# Designing a minibinder against a Thorarchaeota transcriptional repressor

The target is a transcriptional repressor from a Thorarchaeota archaeon.

Target sequence: MMDLEEVTKRIRWSRHRATPQRLAVYEALCNAGSHPTVTEIYECARRRDPTISLATVYKTLQLFLDIGIVREMGYRNGSTRYDPEMAVHLNLVCIKCGCVDDYEVDLADTLSDVSARTGFLIREHRFEIHGVCSKCKLHTQTYPSRSCSNAVGRGSVVD

Starting binder: PSLRLIAAYLDKAEFKKVGASDWLEFFEEFTDEELKAVQKHFDYPYVDKLVKEVFRKRKRRRQ

Co-folded model of the target and the binder:
């Protein structure tokens, strides 16, 4: 996550004003908990500045997405969430309970190689792993005897 | 320009975490075409009611 001085520079570089309310939205994004929704960001921001409108929050998030200081996360059965952490990490999505965890990984060299080989300008990336979390796995470990062809060890993580 | 965030999905429970008056104020900034897109995108009776309320208020002001 960036400090507010760096955020100000990024907004101004994109030819926009770094208004106090836009900076308050970024602070709310960082303080609203892990991966907040737009409504959670709005409620957090208005506690600091009751004059902030939903329109300001939506327009500011659109600006942040456009200039690349926030990324959005899509979940099939849930609301869109936002992440101010631009470092590469994996989202671990449990298909049983829907919980989302982060796993930090260093893919900088891989992404750089993709750009170099293809000429593709990478504007955003999403890395999601869908599986069963440890809590839910404990509830599903009742099938040891049926697994005559099941992959074991590393095969159960990646092909 | 504001339609990108309309594509952001909010489920029914999340949508209702913010009061109706806040949503009505927000939707007042939308064009009629954008409001129709909101109705299609969310496809909830609650959102449809909010958008119809905005249209109703606009019709009165145009008279």
């Amino acid at each position: 996550m960036m400090d507010l001085e760096e955020v100000t520079k990024r907004i101004r570089w994109s030819r926009h004003r770094a208004t106090p309310q836009r900076l308050a939205v970024y602070e709310a994004l960082c303080n609203a908990g892990s991966h907040p929704t737009v409504t959670e960001i709005y409620e957090c921001a208005r506690r600091r500045d009751p004059t902030i409108s939903l329109a300001t929050v939506y327009k500011t998030l659109q600006l942040f997405l456009d200039i690349g200081i926030v990324r959005e996360m899509g979940y099939r059965n849930g609301s869109t969430r936002y992440d101010p952490e631009m470092a590469v990490h994996l989202n671990l999505v449990c298909i049983k309970c829907g919980c989302v965890d982060d796993y930090e990984v260093d893919l900088a060299d891989t992404l750089s190689d993709v750009s170099a080989r293809t000429g593709f300008l990478i504007r955003e990336h999403r890395f999601e792993i869908h599986g069963v979390c440890s809590k839910c796995k404990l509830h599903t470990q009742t099938y040891p005897s049926r697994s005559c062809s099941n992959a074991v060890g590393r095969g159960s993580v990646v092909d | 320009p504001s339609l990108r965030l309309i594509a952001a999905y909010l489920d029914k429970a999340e949508f209702k975490k913010v009061g109706a008056s806040d949503w009505l104020e927000f939707f007042e900034e939308f064009t009629d075409e954008e409001l129709k897109a909101v109705q299609k995108h969310f496809d909830y009776p609650y959102v449809d009611k909010l958008v119809k309320e905005v249209f109703r208020k606009r019709k009165r002001r145009r008279q």

Every structure and binding outcome here comes from computation rather than experiment.

## The binder's first two helices

Trial 1. What does changing Y to F at position 9, in helix 1, do to affinity for the target?

Prediction: It raises it greatly. Y9 hydrogen-bonds through the backbone to target T80. With F9 the binder shifts, and the ring settles against target V38, L54, V57, Y58 and L61, while binder L5 gains contact with target L65 and Y82. Removing the hydroxyl probably lets the ring enter a hydrophobic pocket that is unsuited to a polar group. This variant becomes the incumbent, the best design so far.

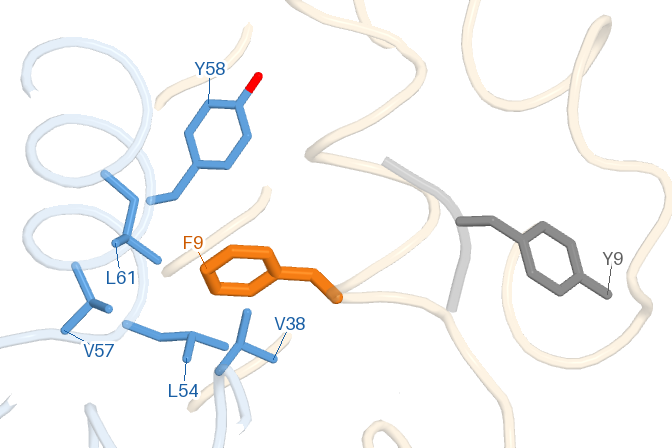
Y to F at position 9 (old side chain gray, new orange) with target V38, L54, V57, Y58 and L61 (blue), the old binder laid onto the new pose. These views use one predicted model apiece and draw its polar contacts as dashes; the discussion ignores those that don't recur across predictions.

Trial 2. Is E to M at position 29, in helix 2, an improvement in binding?

Prediction: No, binding is neither better nor worse. E29 touches target A55 and forms a salt bridge with target K59. M29 gives up the charge pair but touches both residues and adds target Y58, while binder F26 loses target A55. The gains and losses seem to cancel, and E29 stays.

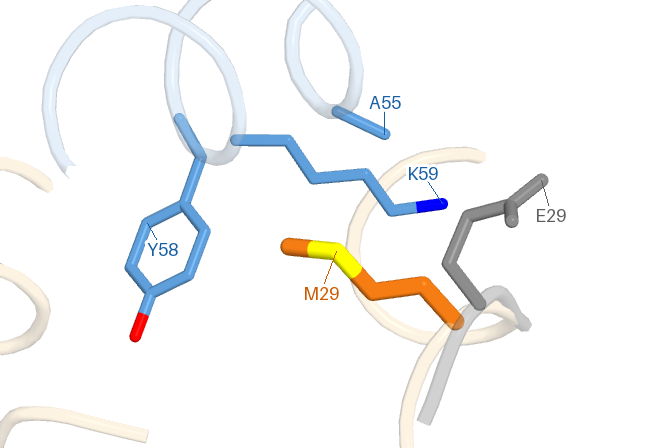
E to M at position 29, with target A55, Y58 and K59.

## Helix 1 and the loop after it

Trial 3. How does a variant with D to Y at position 11, A to D at position 13 and E to D at position 14 fare against the incumbent?

Prediction: It fares far worse, and no reliable bound arrangement emerges. In the incumbent, D11 at the end of helix 1 hydrogen-bonds to target S79, loop residue A13 grazes it, and E14 hydrogen-bonds to target T37, T39 and S79. A bulky ring or a shortened acid could upset this polar network, but no single change can be blamed.

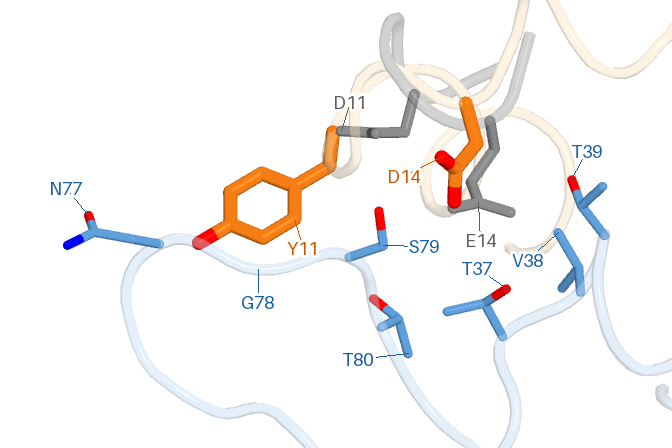
E to D at position 14 and D to Y at position 11, laid onto the earlier pose near target T37, T39 and S79.

Trial 4. Suppose someone swaps I to F at position 6, in helix 1. Is that an upgrade for binding?

Prediction: No, a large downgrade. Both side chains lie against target Y58, but with F6, binder L5 loses target L61, L65 and Y82. New contacts elsewhere, including a salt bridge from binder K17 to target E40, do not compensate. The larger ring may lever the start of the helix away from the target.

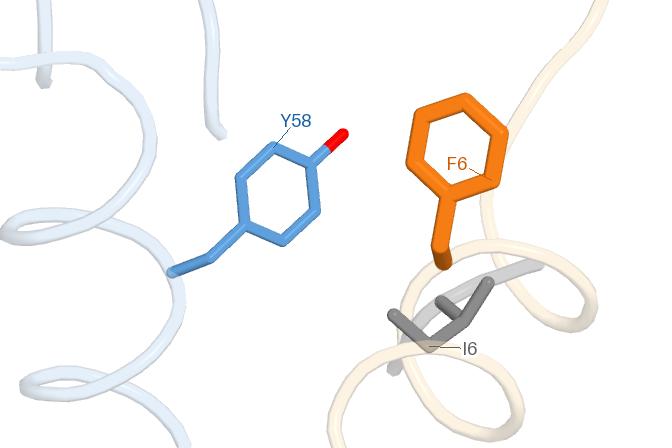
I to F at position 6, with target Y58.

Trial 5. What happens to affinity with L to Q at position 5, V to A at position 47 and K to R at position 59 of the binder?

Prediction: It falls steeply, leaving no dependable docked structure. L5 rests against target Y58, L61, Q62, L65 and Y82, whereas binder V47 and K59, in helix 4, make no lasting target contact. Losing the leucine's packing is a plausible cause, though the distant changes could also disturb the binder's fold.

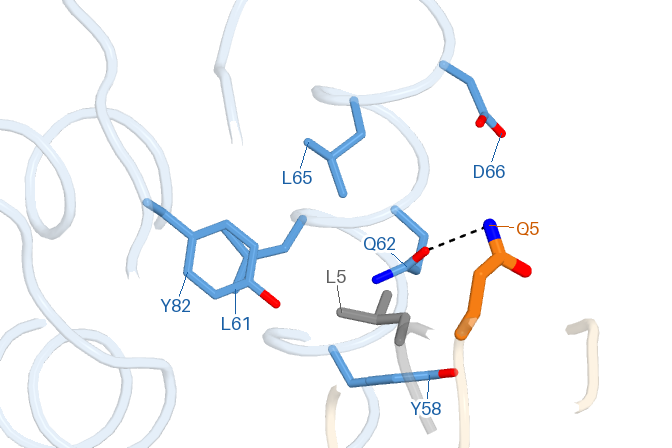
L to Q at position 5, with target Y58, L61, Q62, L65 and Y82.

Trial 6. Does E to Q at position 14, in the loop, improve binding?

Prediction: No, it is a regression. Q14 keeps a hydrogen bond to target T37 and a backbone link to T39, but lacks the bond E14 makes to S79. Binder V18 and D22 also lose contacts with target Y42. In this pose, a carboxylate probably suits the cluster of target hydroxyls better than an amide does.

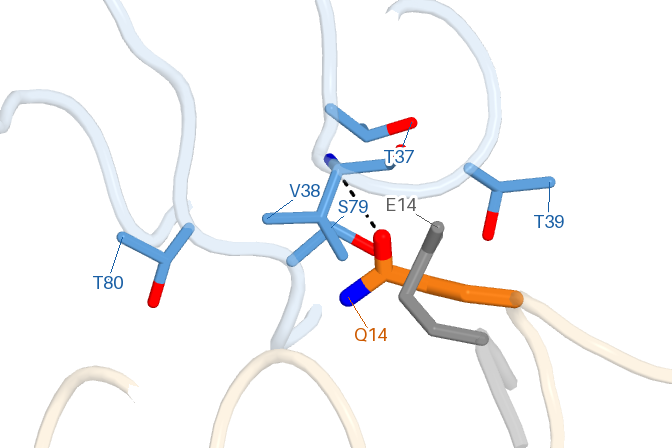
E to Q at position 14, with target T37, T39 and S79.

Trial 7. How does the binder fare with L to R at position 5, K to G at position 12 and A to V at position 13?

Prediction: It fares better. The pose shifts, and R5 trades the leucine's broad packing for contact with target Q62 and a salt bridge to D66. At the end of helix 1, where K12 had no steady partner, G12 forms backbone hydrogen bonds with target V38 and T39. V13 packs against V38, while binder E14 loses its bond to target T37.

Glycine plausibly lets the backbone approach closely, but this trial cannot divide the credit. All three changes enter the incumbent.

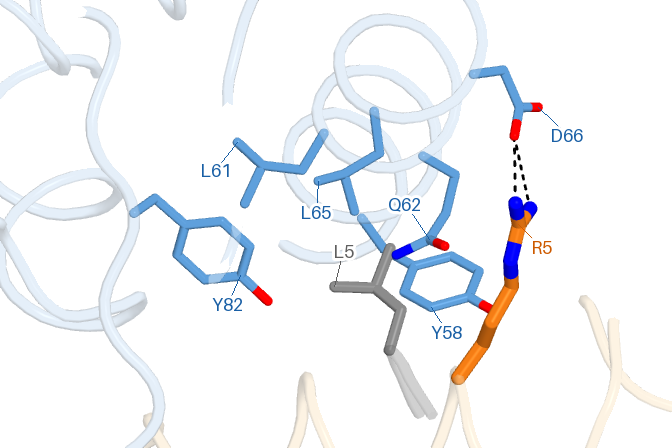
L to R at position 5, with target Y58, Q62, L65 and D66.

## Helix 2 and the two ends of helix 1

Trial 8. Would R to H at position 4, F to Y at position 26 and E to D at position 29 together be an upgrade?

Prediction: No, a large downgrade. H4, in helix 1, gains a hydrogen bond to target R123 where R4 had no stable contact. In helix 2, Y26 keeps the phenylalanine's contacts with target L54 and Y58 and adds A55. The shorter D29 retains the salt bridge to target K59 but stops packing against it and A55. That loss, or a hydroxyl on a hydrophobic surface, may be costly, though the contacts do not clearly explain so large a drop.

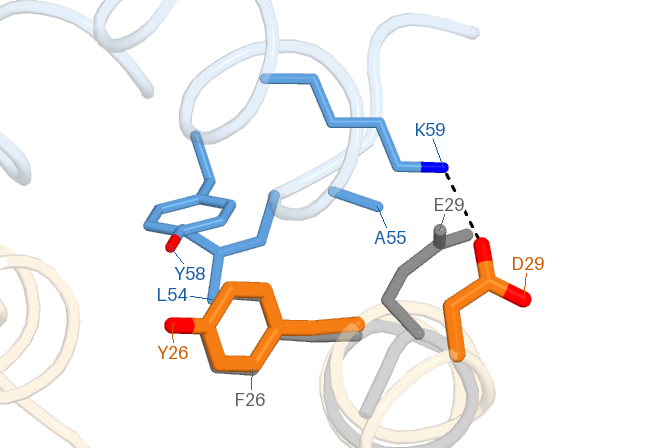
F to Y at position 26 and E to D at position 29, with target L54, A55, Y58 and K59.

Trial 9. What does G to W at position 12 do to affinity?

Prediction: It lowers it sharply, and the binder finds no convincing placement. G12 holds its backbone against target V38 and T39, which probably leaves no room for tryptophan in this pose. Glycine also permits backbone angles that other residues resist.

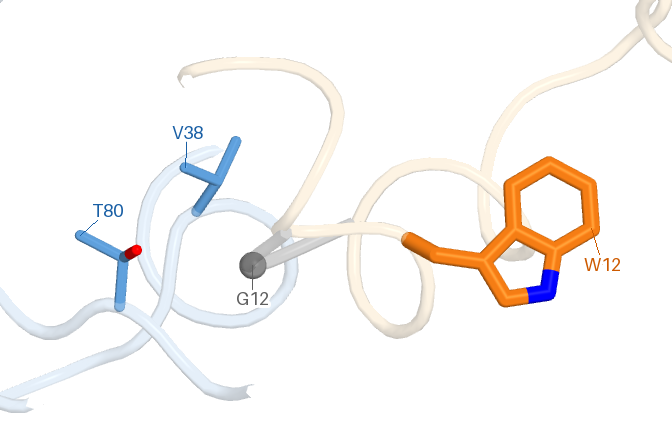
G to W at position 12, laid onto the earlier pose near target V38 and T80.

Trial 10. Do I to V at position 6, D to N at position 11 and F to L at position 26 add up to an improvement?

Prediction: No, binding is about the same. V6 sits against target Y58, which I6 now only brushes. N11 turns the aspartate's faint contacts into hydrogen bonds with target T80 and the backbone of G78. L26 still covers target L54 and Y58 and adds A55, while binder V18 loses target Y42. These conservative changes seem tolerated as a set, but are not kept.

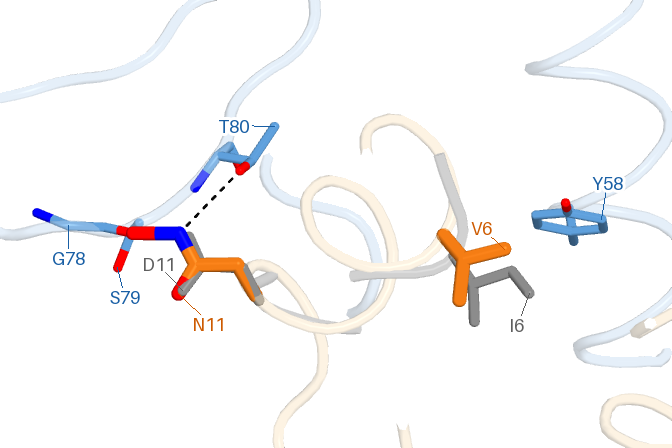
D to N at position 11 and I to V at position 6, with target Y58, G78 and T80.

Trial 11. How does a variant with P to A at position 1, D to E at position 11 and K to I at position 17 compare with the incumbent?

Prediction: It fares far worse, with no trustworthy model of the complex. In the incumbent, P1 at the binder's tip skims target Y58, and D11 lightly meets target G78, S79 and T80. Loop residue K17 lies against target T39 and pairs with E43. Losing that pair might matter, but these contacts do not identify the cause.

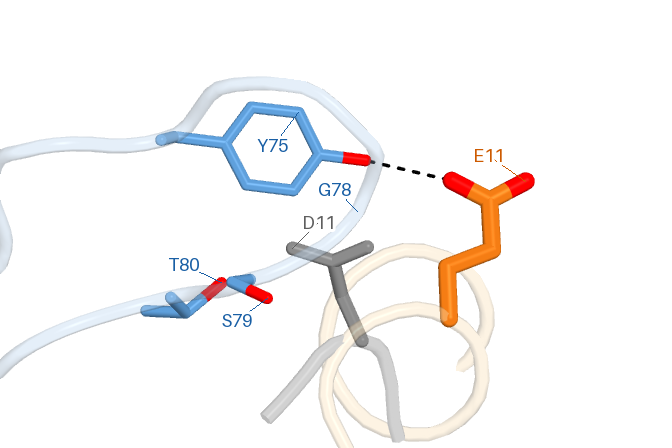
D to E at position 11, with target Y75, G78, S79 and T80.

Trial 12. Suppose someone combines A to I at position 8, D to E at position 11 and K to T at position 17. Is that an upgrade?

Prediction: No, more of a wash. In helix 1, I8 keeps the alanine's backbone bond to target T80 and packs against E72 and T80 instead of Y75. E11 stays as peripheral as D11. T17 still touches target T39 but has no salt bridge to E43, so losing that bridge is unlikely to explain trial 11 by itself. The incumbent stands.

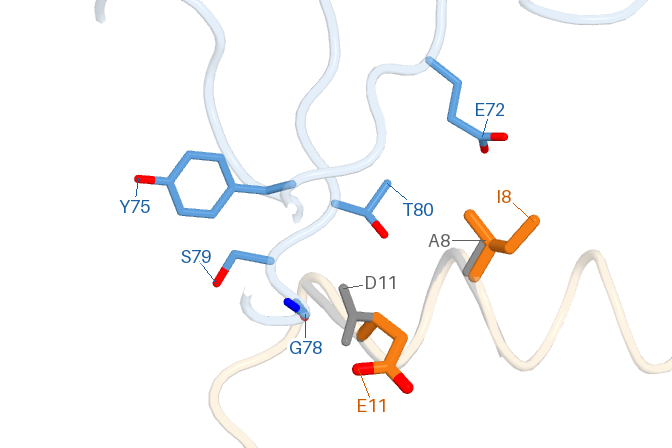
A to I at position 8 and D to E at position 11, with target E72, Y75, S79 and T80.

Trial 13. What does E to M at position 29 do to affinity in the present incumbent?

Prediction: It raises it. As in trial 2, methionine gives up the salt bridge to target K59 and spreads across A55, Y58 and K59. This time binder F26 has no contact with A55 to lose, and binder D22 gains packing against target Y42. The pose adopted in trial 7 may be what makes the same exchange worthwhile. M29 joins the incumbent.

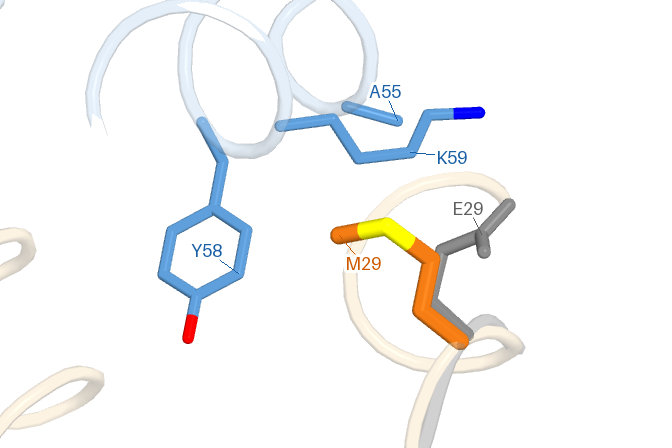
E to M at position 29, with target A55, Y58 and K59.

## Along helix 1 and its loop

Trial 14. Is D to E at position 11, on its own, an improvement?

Prediction: No, binding is essentially unchanged. D11 now lies against target Y75 and G78, while E11 only grazes G78, S79 and T80, and binder D22 loses its packing on target Y42. Either acid appears acceptable here, which points toward the other changes in trial 11. D11 stays.

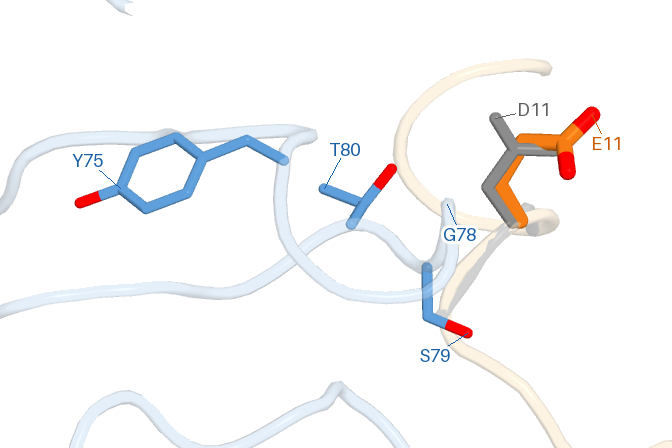
D to E at position 11, with target Y75, G78, S79 and T80.

Trial 15. How does V to F at position 18, in the loop, fare against the incumbent?

Prediction: It fares about equally. F18 keeps the valine's contacts with target Y42 and L54 and reaches T39. Binder G12 loses its backbone pairing with target V38 and T39, while binder D11 gains backbone bonds with target R76 and T80. The ring seems to exchange one set of hydrogen bonds for another, and V18 stays.

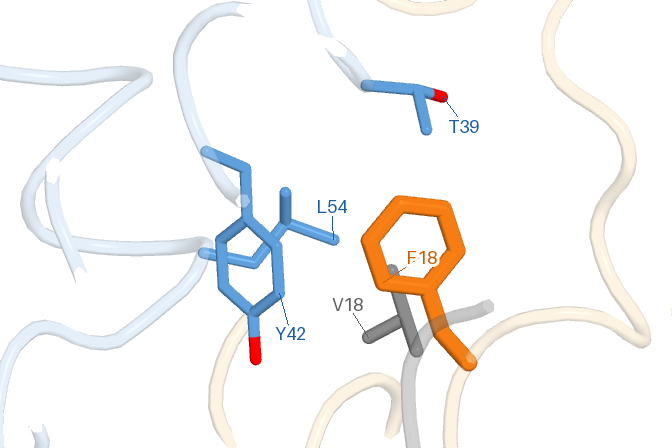
V to F at position 18, with target T39, Y42 and L54.

Trial 16. Would R to L at position 5, restoring the starting residue, be an upgrade?

Prediction: No, a large downgrade. L5 packs against target Y58, Q62, L65 and Y82, but the salt bridge to D66 disappears. So do the backbone bonds from binder A8 to target T80 and from binder G12 to target V38 and T39. Arginine probably holds helix 1 in a position that supports those bonds, so it matters in this design even though leucine covers more of the target.

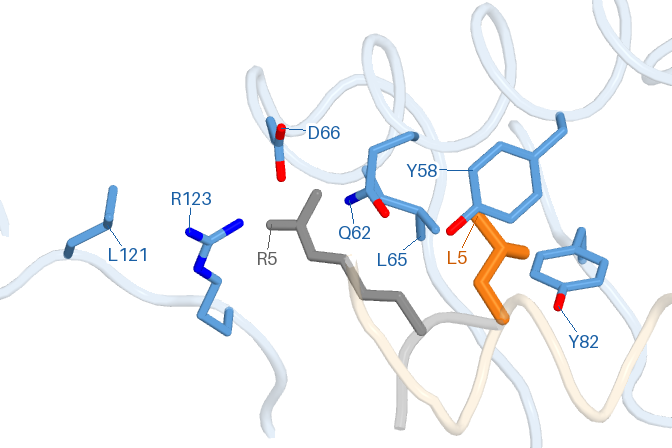
R to L at position 5, with target Y58, Q62, L65, D66 and Y82.

## The interface as a whole

The best design is the incumbent from trial 13, carrying R5, F9, G12, V13 and M29. It has a confidently modelled interface and is predicted to bind far better than the starting binder.

Final binder: PSLRRIAAFLDGVEFKKVGASDWLEFFEMFTDEELKAVQKHFDYPYVDKLVKEVFRKRKRRRQ

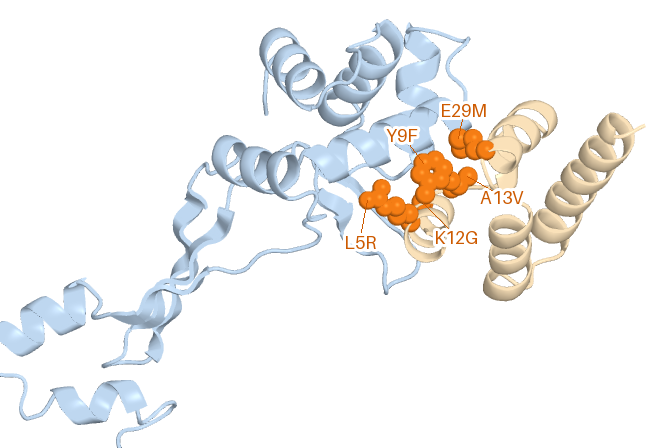
The final complex, with the target pale blue, the binder pale orange and side chains that differ from the start as orange spheres.

The predictions favor a hydrophobic center with polar anchors along helix 1. Binder position 9 does best with phenylalanine, free of tyrosine's hydroxyl, in the pocket formed by target V38, L54, V57, Y58 and L61. Binder V18, W23, F26 and F30 extend the packing over target L54 and Y58. Methionine at position 29 adds to it, though its benefit appears only in the later pose.

In that pose, the predictions favor arginine at position 5 to pair with target D66, and glycine at position 12 to bring the backbone close to target V38 and T39, with V13 packing alongside. Position 14 prefers glutamate to glutamine, at least in the earlier pose. Position 11 accepts either acid, and position 18 takes valine or phenylalanine.

The changes to avoid, on these predictions, are a large aromatic at position 6 or 12 and a return to leucine at position 5 once G12 and V13 are in place. Extra packing is not favored when it pulls helix 1 off its other contacts.